# Reading a minibinder's interface with CglE

A phenylalanine, one position along from an arginine, is the landmark of this site on the adventurous gliding motility protein CglE from a Deltaproteobacteria bacterium. Around it lie strands rich in hydrophobic residues and glycine, which an 86-residue helical minibinder meets with its first and third helices.

Target sequence: MLLALLIAATPWLEMSGGPVFVGHGSASGSRGPMARIDLGIPLADRLAVEGWLSGYMSGPARAPGDTAVMSLGAGARFLMARFGSQTGFWAHAGAGWAPYVGYGGRSGPTAFAGALLSFQPFLKRFSLGVEADAYVWSNILGPDSAVGLAVLPYLRCSF

Starting binder: SLVDAYIMAASFFKHLALIAYVAGKEALDSAESYLNTAEAILREAEKEVERSDMPEEEKEGARKFIKFLRRIVEALKRIVEARKRQ

A model of the two together, with the target as the first chain:
């Protein structure tokens, strides 16, 4: 029991990327790619903390001359269920800040919550999967809050 | 293992390419360069799998994973090329 938990309790680097679809606020209808980096440190059997960085390039609602919106922050991840030896289901949530990048030099809070399905089919140090996250950007994509769904395939490397 | 190191490095360059793609059209040449680097590292990883003394079952897992990563890199190259034409 403890040895299995210790094996799962190693730090990781997780790299994800995929589409975002914004469906609320003045930026509604915006879509585009997101890239995300996550560093995680397990704290307990089913609990880890993570630091994250995300970049989202807004599509049709983007004003001319805007660059990708970049946010960074911290979060936590919980193992909700395990299906056999290779498959896991997690929930995670985080909060952070988009400094001065984005439309019109705006800054403001960013938060997300979502779920991850992971598979470890080939090699012990490497997991792959997909995550679905709801993101909220406040005062970033406009003077209001924007809500988007990110669907991000990912690759996790454990140390 | 050296195979693990190559896979991690290739994954990192593949992700740098995605970051460059998100950064904007002026970074697409960089994204392409990162993807070419990731491809080269994956080719070295394939050679290292065959040279290594790992058990055959581990080699098969590594071969499948490297092939999967090569397919991702190839798909990303097509996506970068398509955006460069816009």
């Amino acid at each position: 029991m403890l040895l299995a938990l210790l094996i799962a309790a190693t730090p990781w680097l997780e790299m994800s990327g995929g589409p975002v679809f914004v469906g609320h606020g003045s930026a509604s209808g915006s879509r585009g790619p997101m890239a995300r980096i996550d560093l995680g440190i397990p704290l307990a059997d089913r609990l880890a903390v993570e630091g994250w960085l995300s970049g989202y390039m807004s599509g049709p609602a983007r004003a001319p001359g805007d660059t990708a919106v970049m946010s960074l922050g911290a979060g936590a991840r919980f193992l909700m269920a395990r299906f056999g030896s290779q498959t896991g289901f997690w929930a995670h949530a985080g909060a952070g800040w988009a400094p001065y990048v984005g439309y019109g030099g705006r800054s403001g809070p960013t938060a997300f919550a979502g779920a991850l399905l992971s598979f470890q089919p080939f090699l012990k140090r490497f997991s792959l999967g997909v995550e679905a996250d709801a993101y909220v950007w406040s005062n970033i994509l406009g003077p209001d809050s924007a809500v988007g769904l990110a669907v991000l395939p990912y690759l996790r490397c454990s140390f | 293992s050296l195979v693990d190191a190559y896979i991690m490095a290739a994954s990192f360059f593949k992700h740098l390419a995605l970051i460059a793609y998100v950064a904007g059209k002026e970074a697409l040449d960089s994204a392409e360069s990162y993807l070419n680097t990731a491809e080269a590292i994956l080719r070295e990883a394939e050679k290292e799998v065959e040279r290594s003394d790992m058990p055959e079952e581990e080699k098969e897992g590594a071969r499948k994973f490297i092939k999967f990563l090569r397919r991702i890199v190839e798909a990303l190259k097509r996506i970068v090329e398509a955006r460069k034409r816009q």

Every structure and binding outcome here comes from prediction, and none from measurement.

The landmark is the target's F126, contacted by the binder's D4, I7, M8 and F65, with D4 also forming a salt bridge to the target's R125. Further along helix 1, the binder's H15, L18, Y21 and V22 lie across the target's strands. Each candidate makes substitutions in the best binder so far, called the reference, and is compared with it.

## Candidate 1: K64Y

The binder's K64, on helix 3, rests against the target's F122. In simulations of the complex, the K64Y variant is predicted to bind less favorably than the reference. It has no reliable placement, so its contacts are unknown. Lysine's flexible stem and positive tip may suit the phenyl ring better than a rigid tyrosine does. K64 stays.

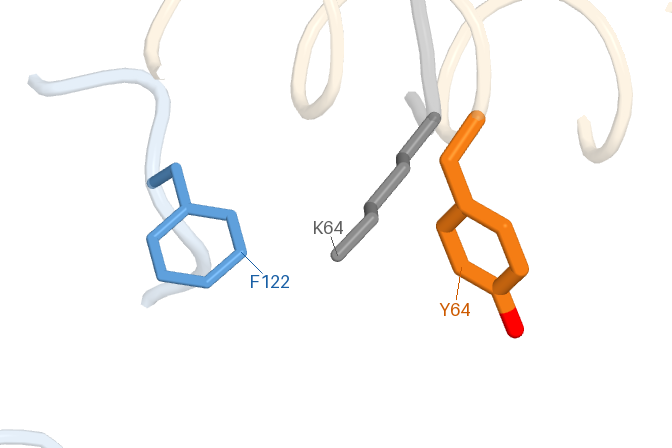
K64Y beside the target's F122, with the old side chain in gray, the new one in orange and target residues in blue. Throughout, dashed lines are the polar contacts of just the one model drawn; only those that persist from model to model count as bonds in the text.

## Candidate 2: I19L

On helix 1, the binder's I19 only grazes the target's A35 and I37. Following I19L, the complex is predicted to be about equally stable. Leucine settles against A35, the binder's S11 reaches the target's M15, and the binder's H15 hydrogen-bonds to the backbone of S16. Meanwhile the binder's L18 and V22 lose the target's G17 and Y56, respectively. Gains and losses plausibly cancel, and the reference is unchanged.

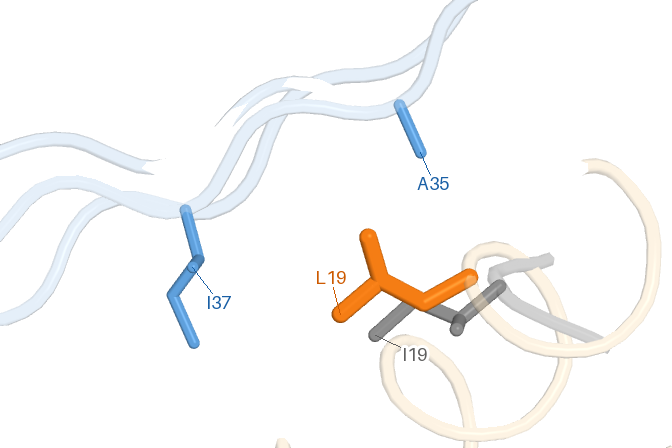
I19L with the target's A35 and I37.

## Candidate 3: F12L

The binder's F12 makes glancing contact with the target's M15. Relative to the reference, F12L leaves the predicted association essentially unaltered. Leucine leans on the target's L13 instead, suggesting that either hydrophobic side chain can serve here. F12 is retained.

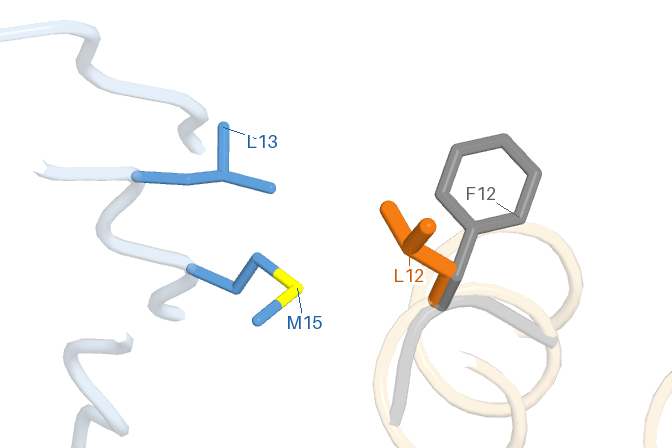
F12L with the target's L13 and M15.

## Candidate 4: L18I

The binder's L18 lies against the target's G17 and A35. Consider L18I, which improves predicted binding. Isoleucine itself only brushes G17, M34 and A35, but the binder's V22, a helical turn away, gains contact with M34 and A35. Moving the side chain's branch nearer the backbone may let that neighbor seat more closely. This variant becomes the reference.

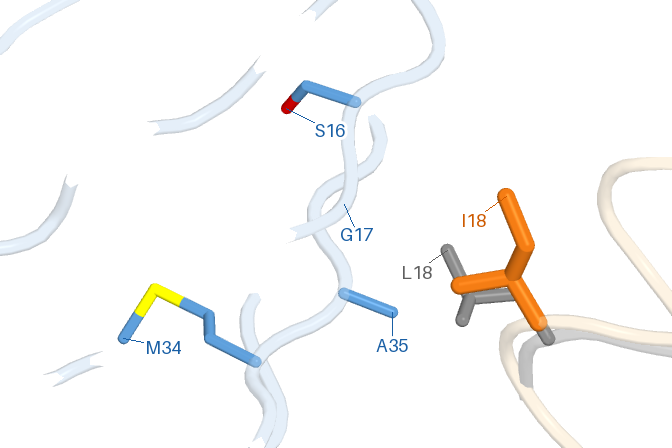
L18I with the target's S16, G17, M34 and A35.

## Candidate 5: I19L

Now next to I18, the binder's I19 still only skims the target's A35 and I37. With I19L applied, binding is expected to be reduced. The pose is uncertain, so no contacts explain the drop. The same substitution was neutral beside L18, which suggests that its effect depends on its neighbors. The reference keeps I19.

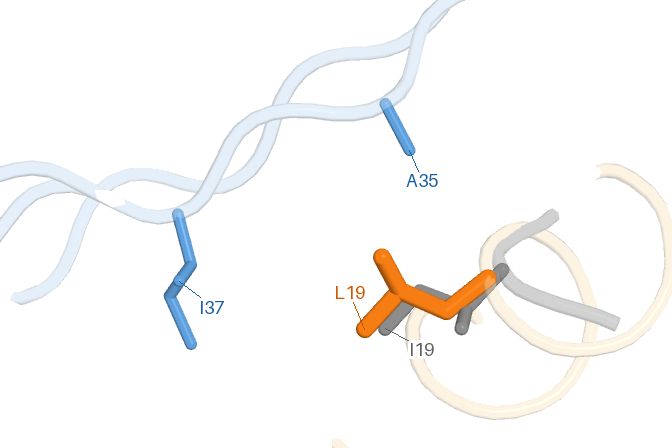
I19L in the L18I background, with the target's A35 and I37.

## Candidate 6: D4P + H15N + A62L

The binder's D4 touches the target's F126 and pairs with R125. The binder's H15 contacts the target's M15, S16 and I37 and hydrogen-bonds to the backbone of R36, while A62 on helix 3 meets the target's L123. In simulations, D4P + H15N + A62L is computed to bind far less favorably than the reference.

No dependable pose emerges. Proline removes the charge needed for the salt bridge, asparagine offers less surface than histidine, and leucine needs more room than alanine. Any of these could be responsible, and none is kept.

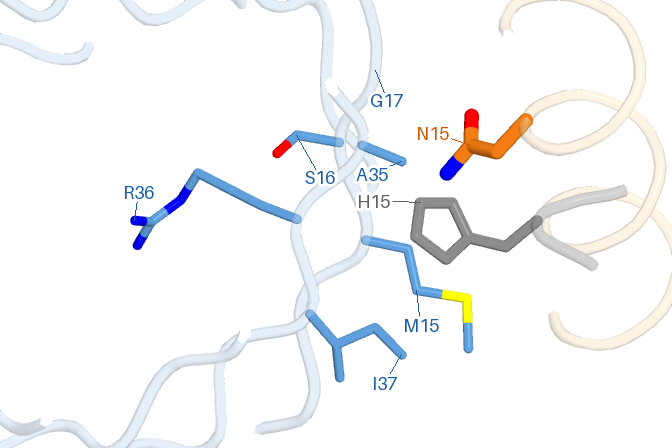
H15N with the target's M15, S16, G17, A35, R36 and I37.

## Candidate 7: I7S

The binder's I7 sits against the target's F126. Following I7S, the modelled complex is much less stable, and the binder cannot be placed with confidence. A small, polar serine probably fails to cover the aromatic ring as isoleucine does. I7 stays.

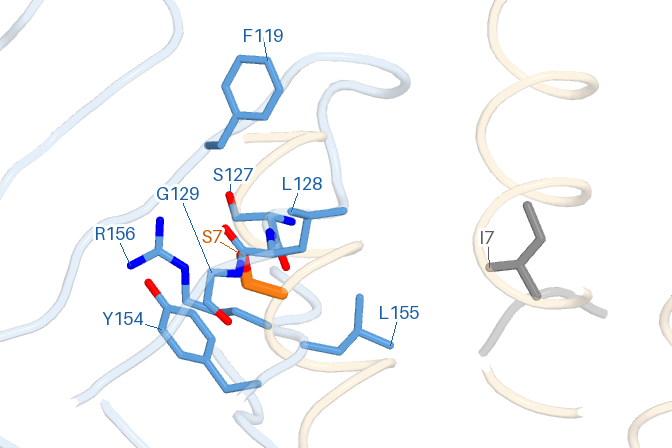
I7S laid onto the earlier design's pose, with target residues including F119, L128, Y154 and L155.

## Candidate 8: E58Q

The binder's E58, on helix 3, has only a faint contact with the target's L123. Relative to the reference, E58Q greatly weakens the predicted association and leaves the pose unresolved. That faint contact does not explain so large a loss. Glutamine keeps roughly the shape of glutamate but drops its charge, so the charge may be what matters. The substitution is discarded.

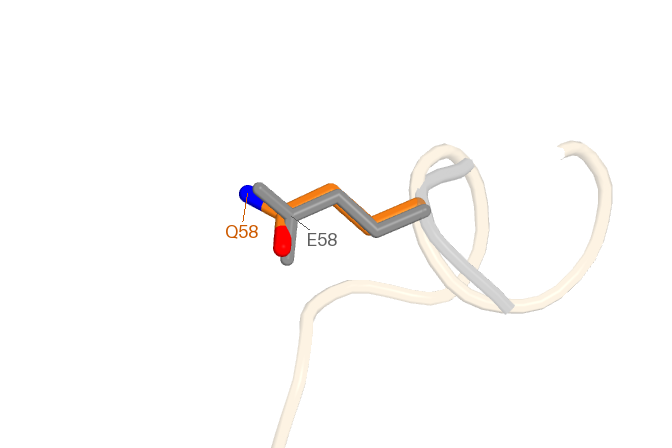
E58Q, with no target residue close enough to be drawn.

## Candidate 9: V22Y

The binder's V22 nestles against the target's P33, M34, A35 and Y56. Consider V22Y, which sharply worsens computed binding. No trustworthy placement is found. Valine already lies close to the strands, and there is probably too little room for a tyrosine ring. V22 remains.

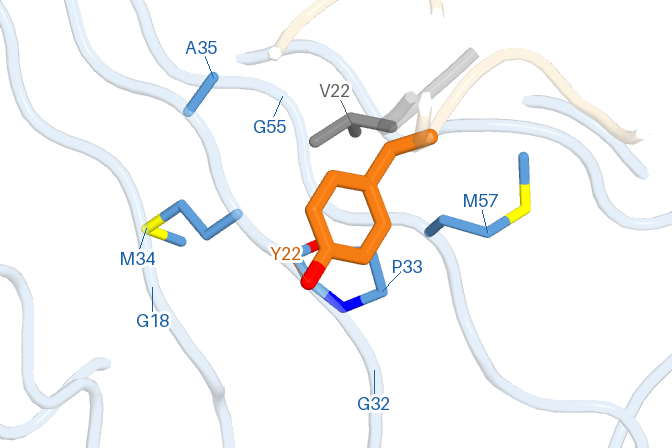
V22Y laid onto the earlier design's pose, with target residues including P33, M34, A35 and M57.

## Candidate 10: E58R + K64M + F68Q

Along helix 3, the binder's E58 grazes the target's L123, K64 lies on F122, and F68 meets L128. With E58R + K64M + F68Q applied, binding is predicted to be greatly reduced, and the model settles on no clear pose. The set reverses one charge, removes another and makes a hydrophobic contact residue polar. Their separate effects cannot be told apart, and all are dropped.

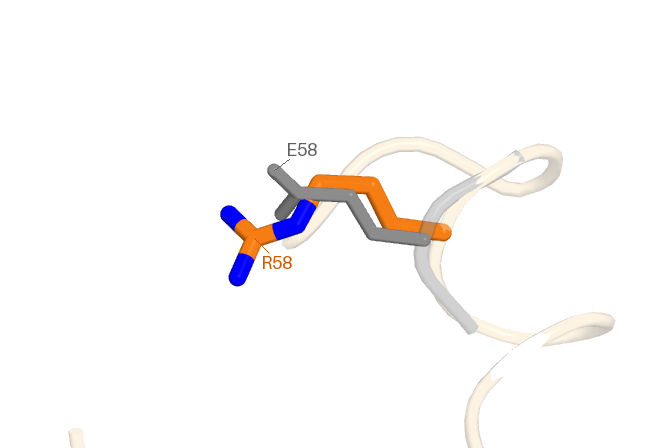
E58R laid onto the earlier design's pose, with no target residue near enough to be drawn.

## Candidate 11: A23P

The binder's A23 just reaches the target's M57 and D66. In simulations, the A23P variant is predicted to bind much less favorably than the reference, without a credible pose. Proline lacks the backbone hydrogen that a helix uses for bonding, so it may distort helix 1 beside the V22 contact. It is not adopted.

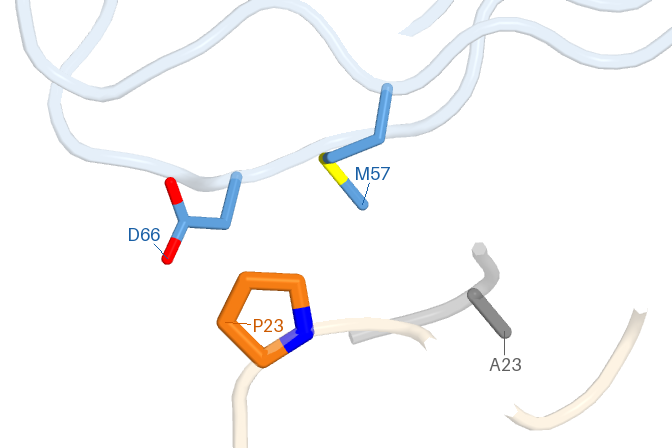
A23P laid onto the earlier design's pose, with the target's M57 and D66.

## Candidate 12: K64E

The binder's K64 still leans on the target's F122. Following K64E, the complex is computed to be less stable, and its geometry is uncertain. Glutamate, like tyrosine, lacks both lysine's long aliphatic stem and its positive charge, either of which could favor an aromatic partner. K64 is retained.

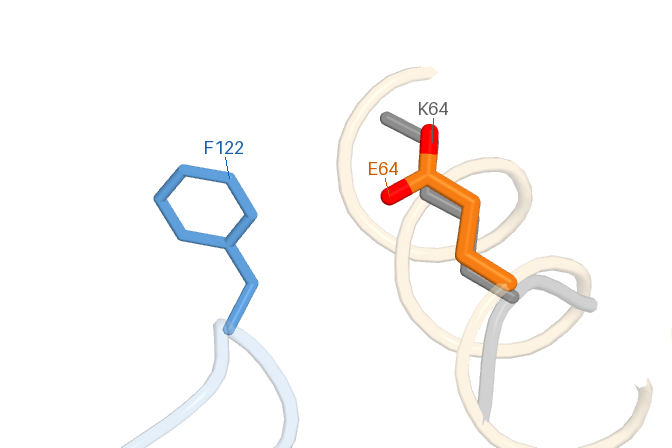
K64E beside the target's F122.

## Candidate 13: A23Y

The binder's A23 has only marginal contact with the target's M57 and D66. Relative to the reference, A23Y greatly strengthens the predicted association.

Tyrosine spreads across the target's P33, M57, G59 and P60, and the pose shifts. The binder's M8 gains the target's L13 and M15 while leaving F159, and the binder's S11 gains L155. The binder's H15 gives up the target's I37 and its hydrogen bond to R36. Proline and methionine offer good nonpolar surfaces for an aromatic ring, which likely fills space that alanine left empty, though the reseating may contribute too. This variant becomes the reference.

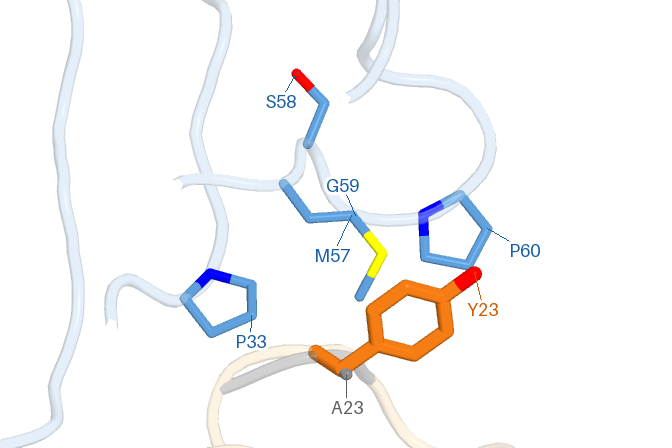
A23Y with the old binder laid onto the new pose, showing the target's P33, M57, S58, G59 and P60.

## Candidate 14: K14A + I19L + F65L

The binder's K14 has no lasting target contact, and its I19 now touches the target's P33 and A35. On helix 3, F65 contacts the target's F122, L123, F126, L128 and L155. Consider K14A + I19L + F65L, which improves modelled binding.

A14 likewise makes no steady contact, L19 meets the target's G17 and P33, and L65 keeps F122 and F126. The binder's H15 also gains G17. Smaller side chains at 14 and 65 might ease the fit, but no substitution can be credited alone, particularly given the earlier results for I19L. All three enter the reference.

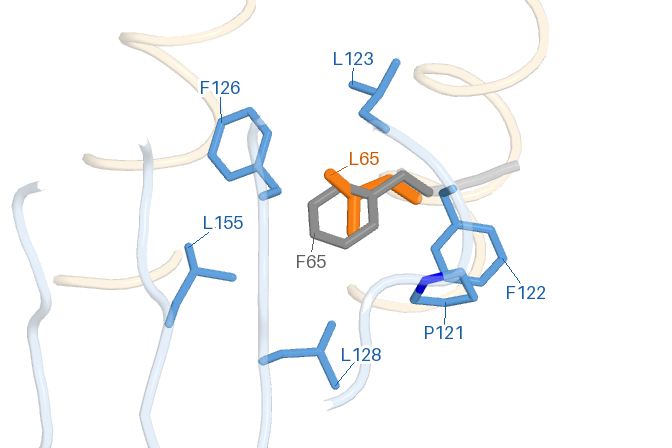
F65L with target residues including F122, L123, F126, L128 and L155.

## Candidate 15: D4Y + M8I + L19P

The binder's D4 touches the target's F126 and forms its salt bridge with R125. M8 reaches the target's L13, M15, F126 and C157, and the binder's L19 lies on G17 and P33. With D4Y + M8I + L19P applied, binding is expected to fall steeply, and no reliable pose is obtained. The lost charge, isoleucine's shorter reach and a proline within the helix are all plausible causes. The reference stands.

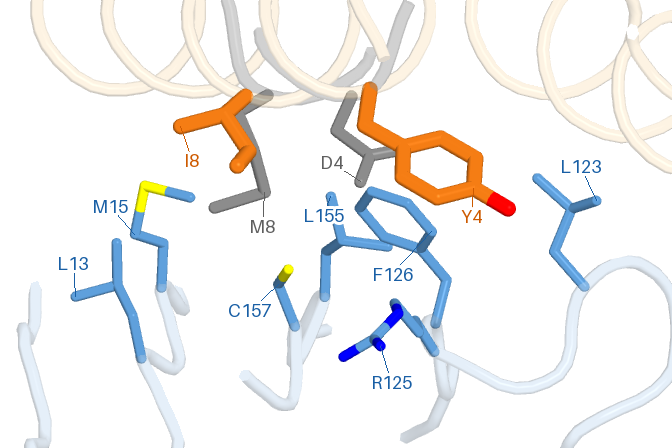
M8I and D4Y with target residues including L13, M15, R125, F126 and C157.

## Candidate 16: V22Y

In the current pose, the binder's V22 fits against the target's P19, G32 and P33. In simulations, the V22Y variant is predicted to bind far less favorably than the reference. Tyrosine keeps P19 and P33 but loses G32, while the binder's M8 gains the target's L155 and its L19 gains M34. These changes alone do not account for the size of the loss, but both V22Y results are consistent with a space too tight for a ring. V22 stays.

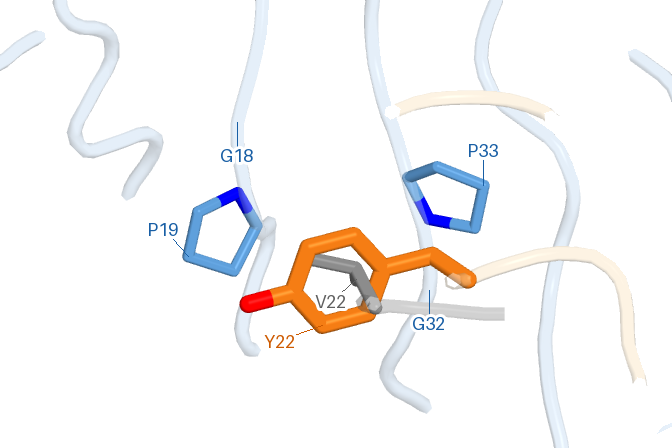
V22Y with the target's G18, P19, G32 and P33.

## Candidate 17: E58K

The binder's E58 now forms a salt bridge with the target's R125. Following E58K, the predicted complex is far less stable, with no well-defined pose. Lysine would place a positive charge near arginine. Since neutral glutamine also fared badly, before this bridge was evident, losing the negative charge may be costly in itself. E58 is kept.

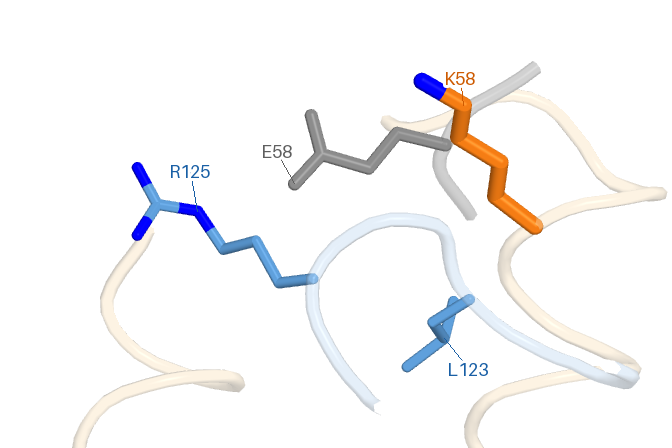
E58K with the target's L123 and R125.

## What CglE wants from a binder

The best design is candidate 14, carrying K14A + L18I + I19L + A23Y + F65L. It is predicted to bind far better than the starting binder, with a confidently modelled interface.

Final binder: SLVDAYIMAASFFAHLAILAYVYGKEALDSAESYLNTAEAILREAEKEVERSDMPEEEKEGARKLIKFLRRIVEALKRIVEARKRQ

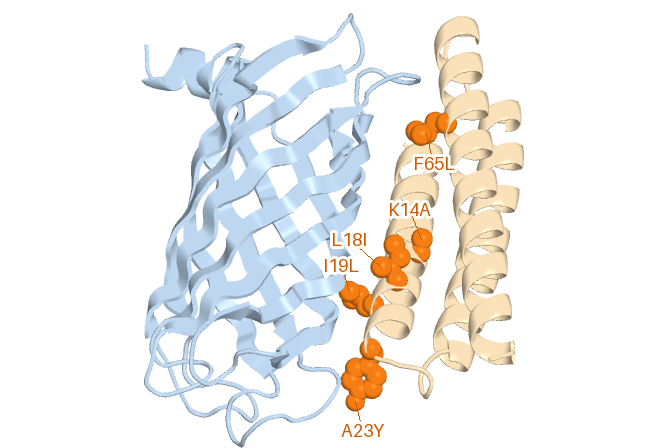
The whole final complex, with the target in pale blue, the binder in pale orange and side chains that differ from the start as orange spheres.

Around the landmark, the predictions favor hydrophobic cover flanked by negative charge. The binder's I7, M8 and L65 surround the target's F126, while its D4 and E58 pair with R125. The binder's K64, L65 and F68 cover the target's F122, with F68 also reaching L128. Separate substitutions support I7, E58 and K64, whereas D4, M8 and F68 were changed only in combinations.

Along the strands, the binder's H15 contacts the target's S16, G17 and Y154 and hydrogen-bonds to the backbone of P153, and position 12 accepts phenylalanine or leucine. Isoleucine is preferred to leucine at 18 in the background tested, while the choice at 19 depends on context. Near the target's P33, the models favor a compact valine at binder position 22 and a broad tyrosine at 23, the substitution with the largest predicted gain.

The predictions argue against a small polar residue at binder position 7, a bulky ring at 22, loss of the negative charge at 58, tyrosine or glutamate at 64, and proline within helix 1.